# Side-chain swaps in a nanobody designed against THEM4

The target is acyl-coenzyme A thioesterase THEM4.

Target sequence: MEHESLNPAKELRKSIHKLARKILGSKVTASELEGINQEIKTLHERINGEPLPKWWEPDSGSEGMRSHTYRSRSLFQGPLHFFSPELKWAESKGPNGEDGFEFHVMLSDLYEGPPLAVHGGYIAGLFDELLGAVQSLSNGGTGYTAKLEIKYRSFTPINENLIFKGWVTESSGRRITVRGSCSHGDQICSEATALFLRPKEKTAQNG

Starting nanobody, numbered sequentially along the chain: QVQLVESGGGLVQPGRSLRLSCAASGYEYTFPAMAWYRQAPGKQRELVASIFLRALTDYADSVKGRFTISRDNGKNTVYLQMNSLKPEDTAVYYCNVDFDEYWGQGTQVTVSS

A model of the two together, with the target as the first chain:
Amino acid sequence: MEHESLNPAKELRKSIHKLARKILGSKVTASELEGINQEIKTLHERINGEPLPKWWEPDSGSEGMRSHTYRSRSLFQGPLHFFSPELKWAESKGPNGEDGFEFHVMLSDLYEGPPLAVHGGYIAGLFDELLGAVQSLSNGGTGYTAKLEIKYRSFTPINENLIFKGWVTESSGRRITVRGSCSHGDQICSEATALFLRPKEKTAQNG
Amino acid sequence: QVQLVESGGGLVQPGRSLRLSCAASGYEYTFPAMAWYRQAPGKQRELVASIFLRALTDYADSVKGRFTISRDNGKNTVYLQMNSLKPEDTAVYYCNVDFDEYWGQGTQVTVSS
């Protein structure tokens, strides 16, 4: 039984997911869509908070926590991003005992591509999010994604518990190479390799 | 079910150090984000430091270079090492996990002559 969440953003995300799935899965008239849109416009006007800086913008005060801001608003895990799923993270190991991370996720038909399967593009985004975190297990700081390669071995089922697992395979100089897999039970659905590149010049700056 | 137990607060003189800890129990996974917040009397609660998994750290400008957040590998225990404490650091310090879903009860830190 799920414990009641105290985070209003996570509850709002759940509500938006339910609405989006209902619209996608139902015959909806133009009049109904018009009505829904009008209610959304009213909700939009009720939001009066000051604009927040982007996670990459210079901090104008003590509240510019760039890494925290990025993750709280991530397309793929942040509760402040309405289209993100909930990820359940854990420590993990690679095939040769490498330190790694994994997350468990269940993806509804909101993320469907092929029939009853998760869209391959969304799988790629989840790998980018995972492997971006996994690169932090290397020494020397983190970089940005330079290359992401994915082998899709079988369809990834919707509405099933999936495990995305990643580990560092090589780190030298600016280059960080990471690998990962997505599985459903014992079935490997896809595998990934990513290359991250640390910033070239100012090595005195840390993230 | 999830419980956060904070410890390490107290009364100290300016320039001294304290180490706060927070152990989370009742959760079978690793919380991806763990953080320390503080609230001084009459002020809003502010984020002091955060750590994602076990390496990606961030700090408020007012504490950079003096405070260090860390966590045990594979455990849901987070620490805040507070060095060179100033009277302005006086506040109730709260442990937080999972992007603000779970909060500790808070521990008082008082820095005074």
């Amino acid at each position: 039984m799920e414990h009641e969440s105290l985070n209003p953003a996570k509850e709002l995300r759940k509500s938006i997911h339910k609405l989006a799935r209902k619209i996608l899965g139902s015959k909806v008239t133009a009049s109904e869509l018009e009505g829904i849109n009008q209610e959304i416009k009213t909700l939009h006007e009720r939001i009066n908070g000051e604009p927040l800086p982007k996670w990459w913008e210079p901090d104008s005060g003590s509240e510019g926590m760039r890494s925290h801001t990025y993750r709280s608003r991530s397309l793929f895990q942040g509760p402040l991003h309405f289209f993100s799923p909930e990820l359940k993270w854990a420590e993990s190991k690679g095939p040769n005992g490498e330190d790694g991370f994994e997350f468990h996720v269940m993806l509804s038909d909101l993320y469907e591509g092929p029939p009853l399967a998760v869209h391959g593009g969304y799988i790629a985004g989840l790998f980018d999010e995972l492997l971006g975190a996994v690169q932090s297990l290397s020494n020397g700081g983190t970089g940005y994604t330079a290359k992401l390669e994915i082998k899709y071995r079988s369809f990834t089922p919707i509405n099933e518990n999936l495990i995305f697992k990643g580990w560092v395979t090589e780190s030298s100089g600016r280059r960080i190479t990471v690998r990962g897999s997505c599985s459903h039970g014992d079935q490997i659905c896809s595998e990934a390799t990513a290359l991250f590149l640390r910033p070239k010049e100012k090595t005195a700056q840390n993230g | 079910q999830v419980q956060l137990v904070e410890s390490g607060g107290g009364l100290v003189q300016p320039g001294r150090s304290l180490r706060l800890s927070c152990a989370a129990s009742g959760y079978e996974y690793t919380f991806p984000a763990m953080a320390w917040y503080r609230q001084a009397p009459g002020k809003q609660r502010e984020l002091v430091a955060s750590i994602f998994l076990r390496a990606l750290t961030d700090y408020a400008d007012s504490v950079k270079g003096r405070f260090t957040i860390s966590r045990d590998n594979g455990k849901n225990t987070v620490y805040l090492q507070m060095n060179s404490l100033k009277p302005e650091d006086t506040a109730v310090y709260y442990c937080n996990v999972d992007f603000d879903e779970y909060w500790g009860q808070g521990t008082q830190v008082t820095v005074s002559s």

Every structure and binding outcome here comes from prediction, and none has been measured.

## 1. Positions 29 and 53

Changing the nanobody's Tyr29 to Gly and Leu53 to Gly is expected to hurt badly compared with the starting design, which remains the reference. Tyr29, in CDR1, lies against the target's Lys88 and His104, while Leu53, in CDR2, rests on target Trp89 and Phe101. Glycine has no side chain to cover these strand residues and also loosens the backbone, which may explain why no reliable binding arrangement emerges.

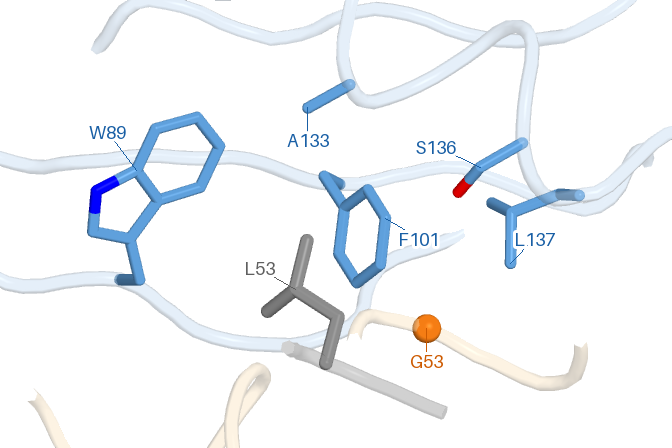
Leu53 to Gly near Trp89 and Phe101, with the old side chain in gray, the new residue in orange and target residues in blue. The close-ups each come from a single predicted structure, whose polar contacts are dashed; the discussion ignores those that don't recur across predictions.

## 2. Positions 29 and 99

Tyr29 to Arg with Phe99 to Arg is also expected to hurt severely. In the reference, the CDR3 residue Phe99 sits against target Arg71, Ser72 and Pro79, and its backbone hydrogen-bonds to Asn7. The variant cannot be placed with confidence. Each swap plausibly brings a positive charge near another, at target Lys88 or Arg71, while removing an aromatic ring.

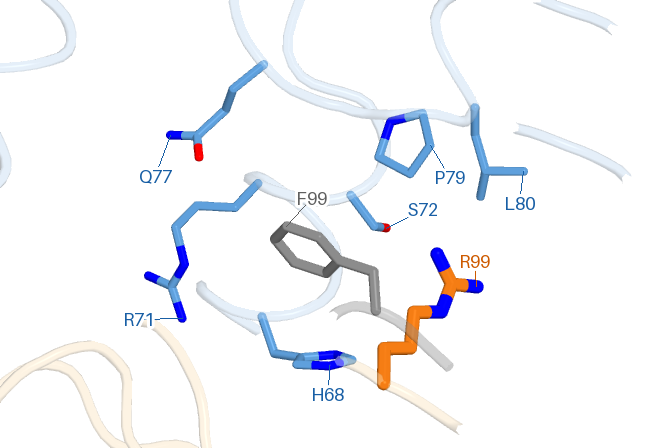
Phe99 to Arg, shown with target His68, Arg71, Ser72 and Pro79.

## 3. Positions 32 and 33

Pro32 to Ser and Ala33 to Glu, both in CDR1, are expected to make little difference, and neither is kept. Serine touches target Trp89 as proline does. Where alanine has no consistent partner, glutamate hydrogen-bonds to target His68 and forms a salt bridge with Arg71. However, the nanobody's Asp98 and Glu101 lose their salt bridges to target Lys10, so gains and losses may cancel.

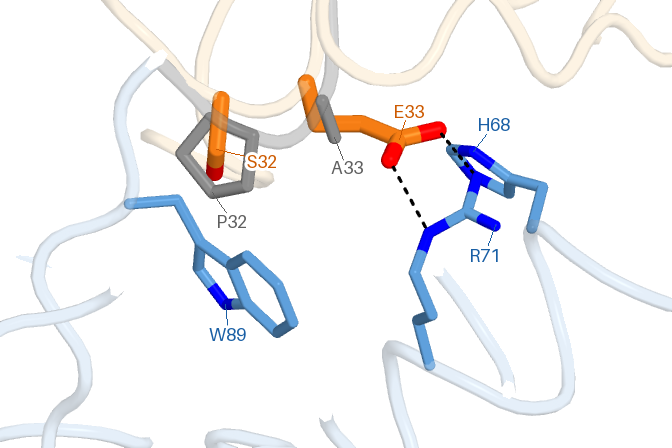
Pro32 to Ser and Ala33 to Glu beside target His68, Arg71 and Trp89.

## 4. Positions 56 and 99

The variant with Leu56 to Gly and Phe99 to Asp is expected to hurt binding. CDR2 gives up the contact between Leu56 and target Ser136. Aspartate only grazes target Asn7, His68, Ser72 and Pro79, and the nanobody's Ser50 leaves His68. Although a negative charge might seem suited to nearby Arg71, this short side chain probably cannot fill the space the ring occupies.

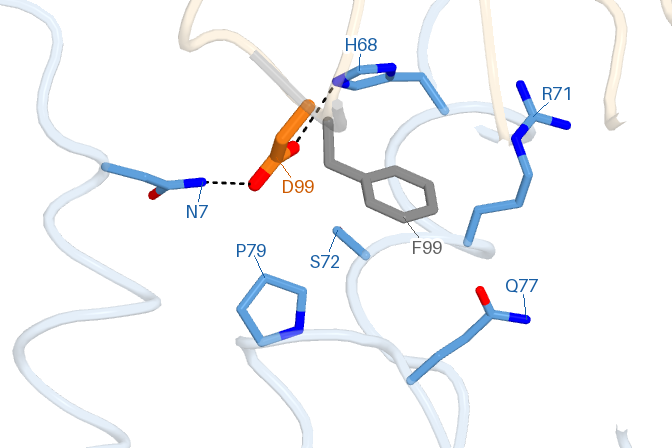
Phe99 to Asp among target Asn7, His68, Arg71, Ser72 and Pro79.

## 5. Positions 32 and 52

Together, Pro32 to Leu and Phe52 to Asn are expected to hurt a great deal. The reference uses Phe52, in CDR2, to span target Arg71, Gln77 and Trp89, with Pro32 also meeting Trp89. No dependable complex is predicted for the variant. Asparagine lacks phenylalanine's broad nonpolar face, and leucine may be too bulky at a position where serine seems tolerated.

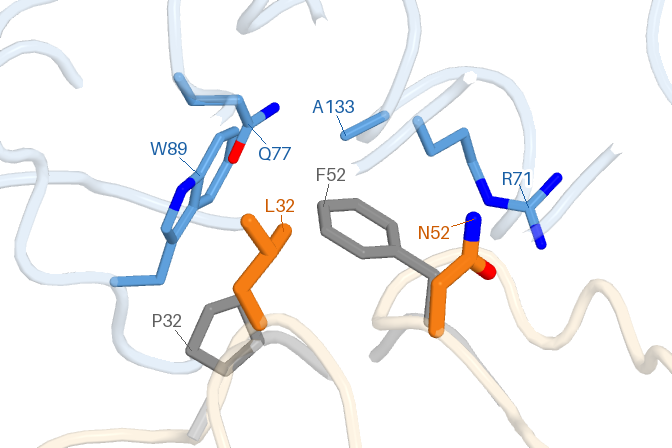
Pro32 to Leu and Phe52 to Asn near target Arg71, Gln77 and Trp89.

## 6. Positions 30 and 32

Thr30 to Lys plus Pro32 to Arg is expected to hurt heavily, leaving the nanobody's placement uncertain. In the reference, Thr30 makes a backbone-to-backbone hydrogen bond with target Trp89, and Pro32 leans on the same residue. Long, positively charged side chains may disturb this close approach of CDR1, especially with target Lys88 next door.

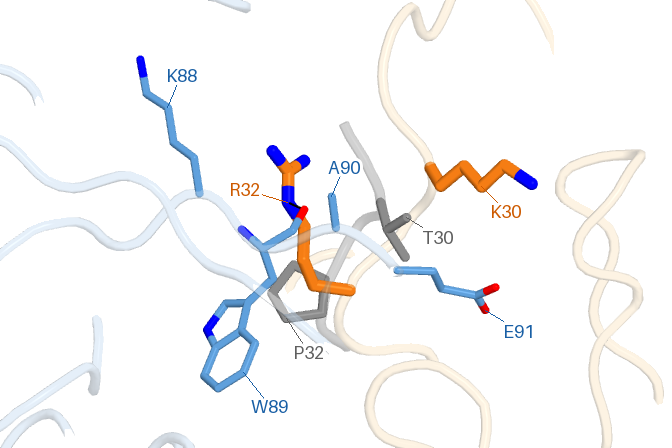
Thr30 to Lys and Pro32 to Arg alongside target Lys88, Trp89, Ala90 and Glu91.

## 7. Positions 52 and 99

Swapping Phe52 to Asp and Phe99 to Met is expected to hurt. Asp52 gains a salt bridge with target Arg71 but reaches neither Gln77 nor Trp89. Met99 keeps the backbone bond to target Asn7 and the contact with Pro79, while losing Arg71 and Ser72.

The nanobody also shifts. Its Asn73 now meets target Glu91, its Ser50 leaves His68, and its Arg54 loses the salt bridges to target Glu91 and Asp99. The new charge pair apparently cannot repay these losses.

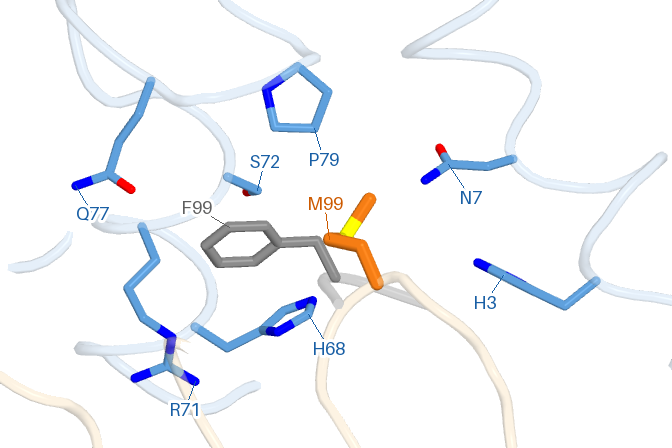
Phe99 to Met with target Asn7, Arg71, Ser72 and Pro79.

## 8. Positions 52 and 58

Phe52 to Leu and Asp58 to Asn look conservative, yet they are expected to hurt greatly. In the reference, the CDR2 residue Asp58 contacts target Met65 and Ser67 and hydrogen-bonds to the Ser67 backbone. Asparagine keeps its shape but drops its charge, while leucine stays nonpolar but lacks Phe52's flat ring. Without a trustworthy model of the complex, the cause remains open.

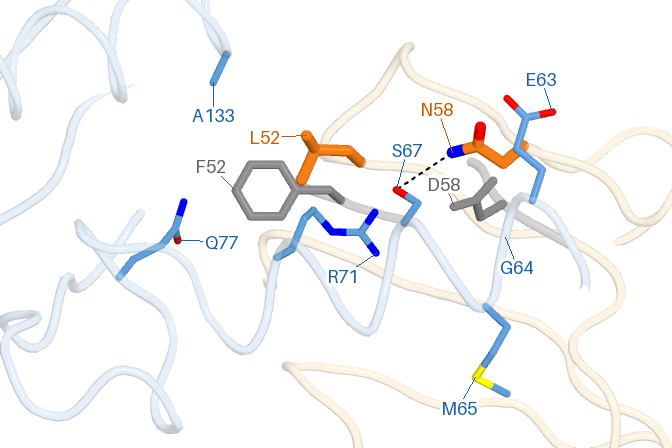
Phe52 to Leu and Asp58 to Asn near target Met65, Ser67, Arg71 and Gln77.

## 9. Positions 52 and 102

Pairing Phe52 to Leu with Tyr102 to Lys is expected to hurt sharply, and again no convincing placement appears. Tyr102, in CDR3, has no stable target contact in the reference. Suspicion therefore falls on the leucine shared with variant 8, suggesting that nonpolar character alone is insufficient beside target Arg71 and Gln77. That swap is never tested by itself, however.

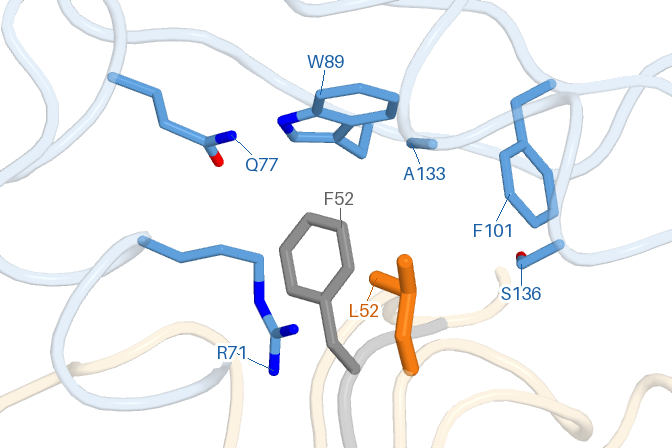
Phe52 to Leu amid target Arg71, Gln77 and Trp89.

## 10. Positions 54 and 58

Arg54 to His and Asp58 to Gln, both in CDR2, are expected to hurt. Histidine touches target Leu137 but, being shorter and mostly neutral, does not reproduce arginine's salt bridges with target Glu91 and Asp99. Glutamine still meets target Ser67, without aspartate's hydrogen bond to its backbone or the Met65 contact. Either set of losses could be responsible.

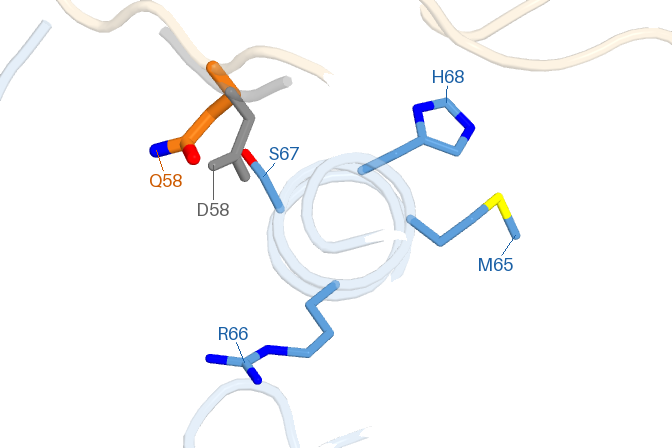
Asp58 to Gln next to target Met65, Arg66, Ser67 and His68.

## 11. Positions 99 and 100

The CDR3 swaps Phe99 to Tyr and Asp100 to Glu are expected to help, and this variant becomes the reference. Tyrosine retains the backbone bond to target Asn7 and the contacts with Ser72 and Pro79, now lying against His68 instead of Arg71. Glu100 brushes Asn7, whereas aspartate has no regular partner.

Elsewhere, the nanobody's Ser50 gains a hydrogen bond to target His68, and its Glu101 reaches Ser5. Keeping a ring at 99 may preserve the fit while a longer acid extends the loop's reach, though their contributions cannot be separated.

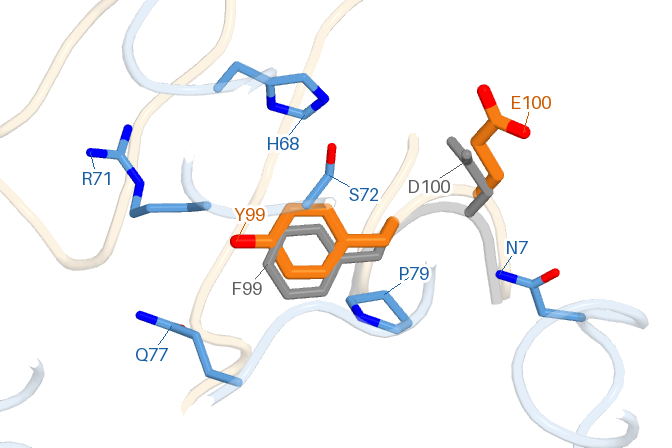
Phe99 to Tyr and Asp100 to Glu with target Asn7, His68, Ser72 and Pro79.

## 12. Positions 30 and 53

Against the new reference, Thr30 to Trp with Leu53 to Lys is expected to hurt. Tryptophan preserves the backbone bond to target Trp89 and spreads over Trp89, Ala90, Glu91 and Phe101. Lysine keeps leucine's partners, target Trp89 and Phe101, and adds Ala133.

Despite this extra coverage, the nanobody's Phe52 loses Gln77 and Trp89, and its Arg54 trades target Phe101 for Leu137. Its Asp61 also approaches the like-charged target Asp59. The added bulk may displace CDR2, and lysine's charge may sit poorly in a nonpolar patch.

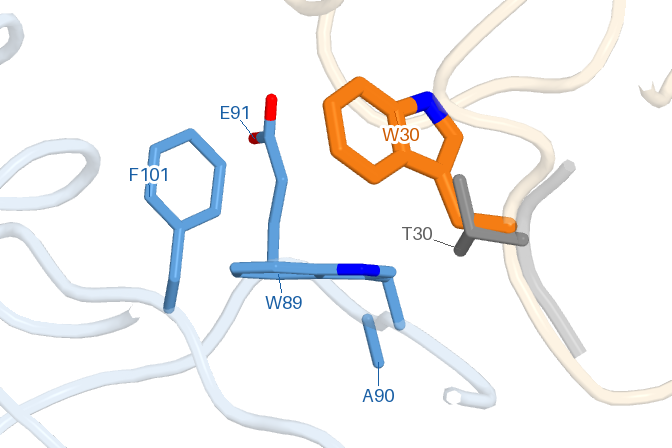
Thr30 to Trp beside target Trp89, Ala90, Glu91 and Phe101.

## 13. Positions 29 and 102

With Tyr29 to Phe and Tyr102 to Arg, the variant is expected to help binding and takes over as the reference. Phe29 holds on to target Lys88 and His104 and adds Trp89, suggesting that the ring matters more than the hydroxyl. Tyr102 contacts target Leu6 in the outgoing reference, whereas arginine only skims Glu4.

The nanobody's Tyr99 gains hydrogen bonds to the backbones of target His68 and Ser72, and its Arg54 picks up Leu137. Meanwhile, its Phe52 leaves Trp89 and its Glu101 leaves Ser5. With changes this scattered, neither swap can claim the gain alone.

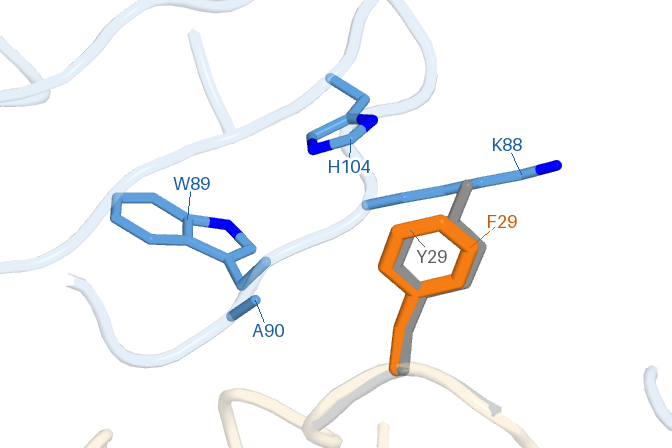
Tyr29 to Phe near target Lys88, Trp89 and His104.

## 14. Positions 26 and 54

Introducing Gly26 to Met and Arg54 to Ser is expected to hurt. Gly26, in CDR1, makes only glancing contact with target Glu4, and methionine finds no lasting partner. Arg54 bridges to target Glu91 and Asp99 while resting against Phe101 and Leu137. Serine loses the salt bridges and scarcely reaches the nonpolar residues, making it the likelier cause.

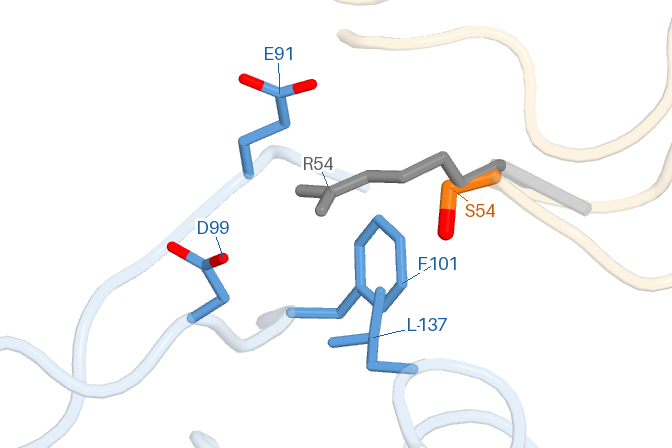
Arg54 to Ser with target Glu91, Asp99, Phe101 and Leu137.

## 15. Positions 53 and 54

Leu53 to Gly combined with Arg54 to Lys is expected to hurt substantially, so the reference stands. The variant has no credible predicted placement. As in variant 1, glycine removes the side chain covering target Trp89 and Phe101. Lysine preserves the charge but lacks arginine's broad hydrogen-bonding tip for target Glu91 and Asp99. Whether lysine alone would suffice is unknown.

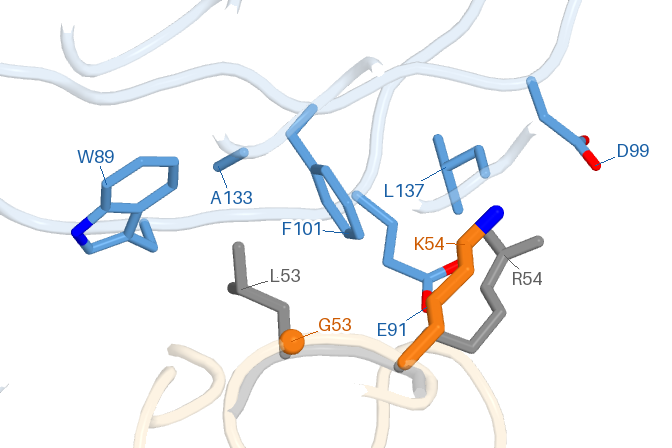
Leu53 to Gly and Arg54 to Lys, laid onto the reference's pose near target Trp89, Glu91, Asp99 and Phe101.

## The resulting design

Variant 13 is the best overall, carrying Tyr29 to Phe, Phe99 to Tyr, Asp100 to Glu and Tyr102 to Arg. It is predicted to bind far better than the starting nanobody, with moderate confidence in the modelled interface.

Final sequence: QVQLVESGGGLVQPGRSLRLSCAASGYEFTFPAMAWYRQAPGKQRELVASIFLRALTDYADSVKGRFTISRDNGKNTVYLQMNSLKPEDTAVYYCNVDYEERWGQGTQVTVSS

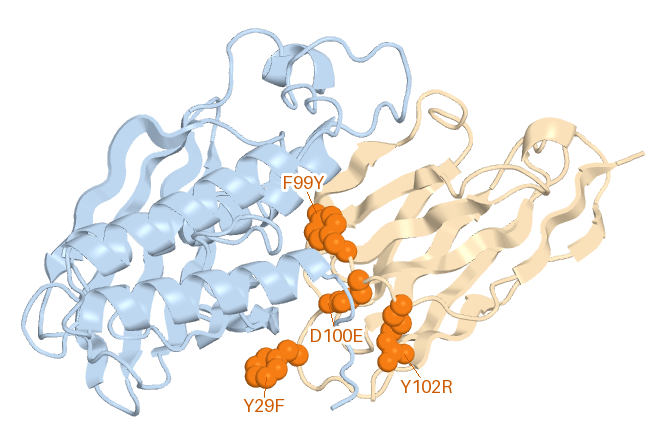
The whole final complex, with the target in pale blue, the nanobody in pale orange and the side chains that differ from the start as orange spheres.

## What THEM4 wants from a binder

Because the swaps come in pairs, preferences at single positions are inferences. Along the target's strands, the predictions favor an aromatic ring at nanobody position 29 against Lys88, Trp89 and His104. They also favor compact residues at 30 and 32 beside Trp89, leucine at 53 on Trp89 and Phe101, and arginine at 54 for target Glu91 and Asp99.

Around target His68 and Arg71, they favor rings at nanobody positions 52 and 99, with Tyr99 adding hydrogen bonds to the target's backbone. Nanobody Leu47, Ser50, Leu56 and Asp58 support this region, with the aspartate bonding to target Arg66 and Ser67. Near the target's N-terminus, the best design uses Glu100 to hydrogen-bond with Ser5 and Leu6 and form a salt bridge with Lys10.

The predictions disfavor replacing contact side chains with glycine, giving up the rings at 29, 52 or 99, and placing positive charges near target Lys88 or Arg71. An added salt bridge or a larger side chain is unlikely to help if it costs contacts elsewhere.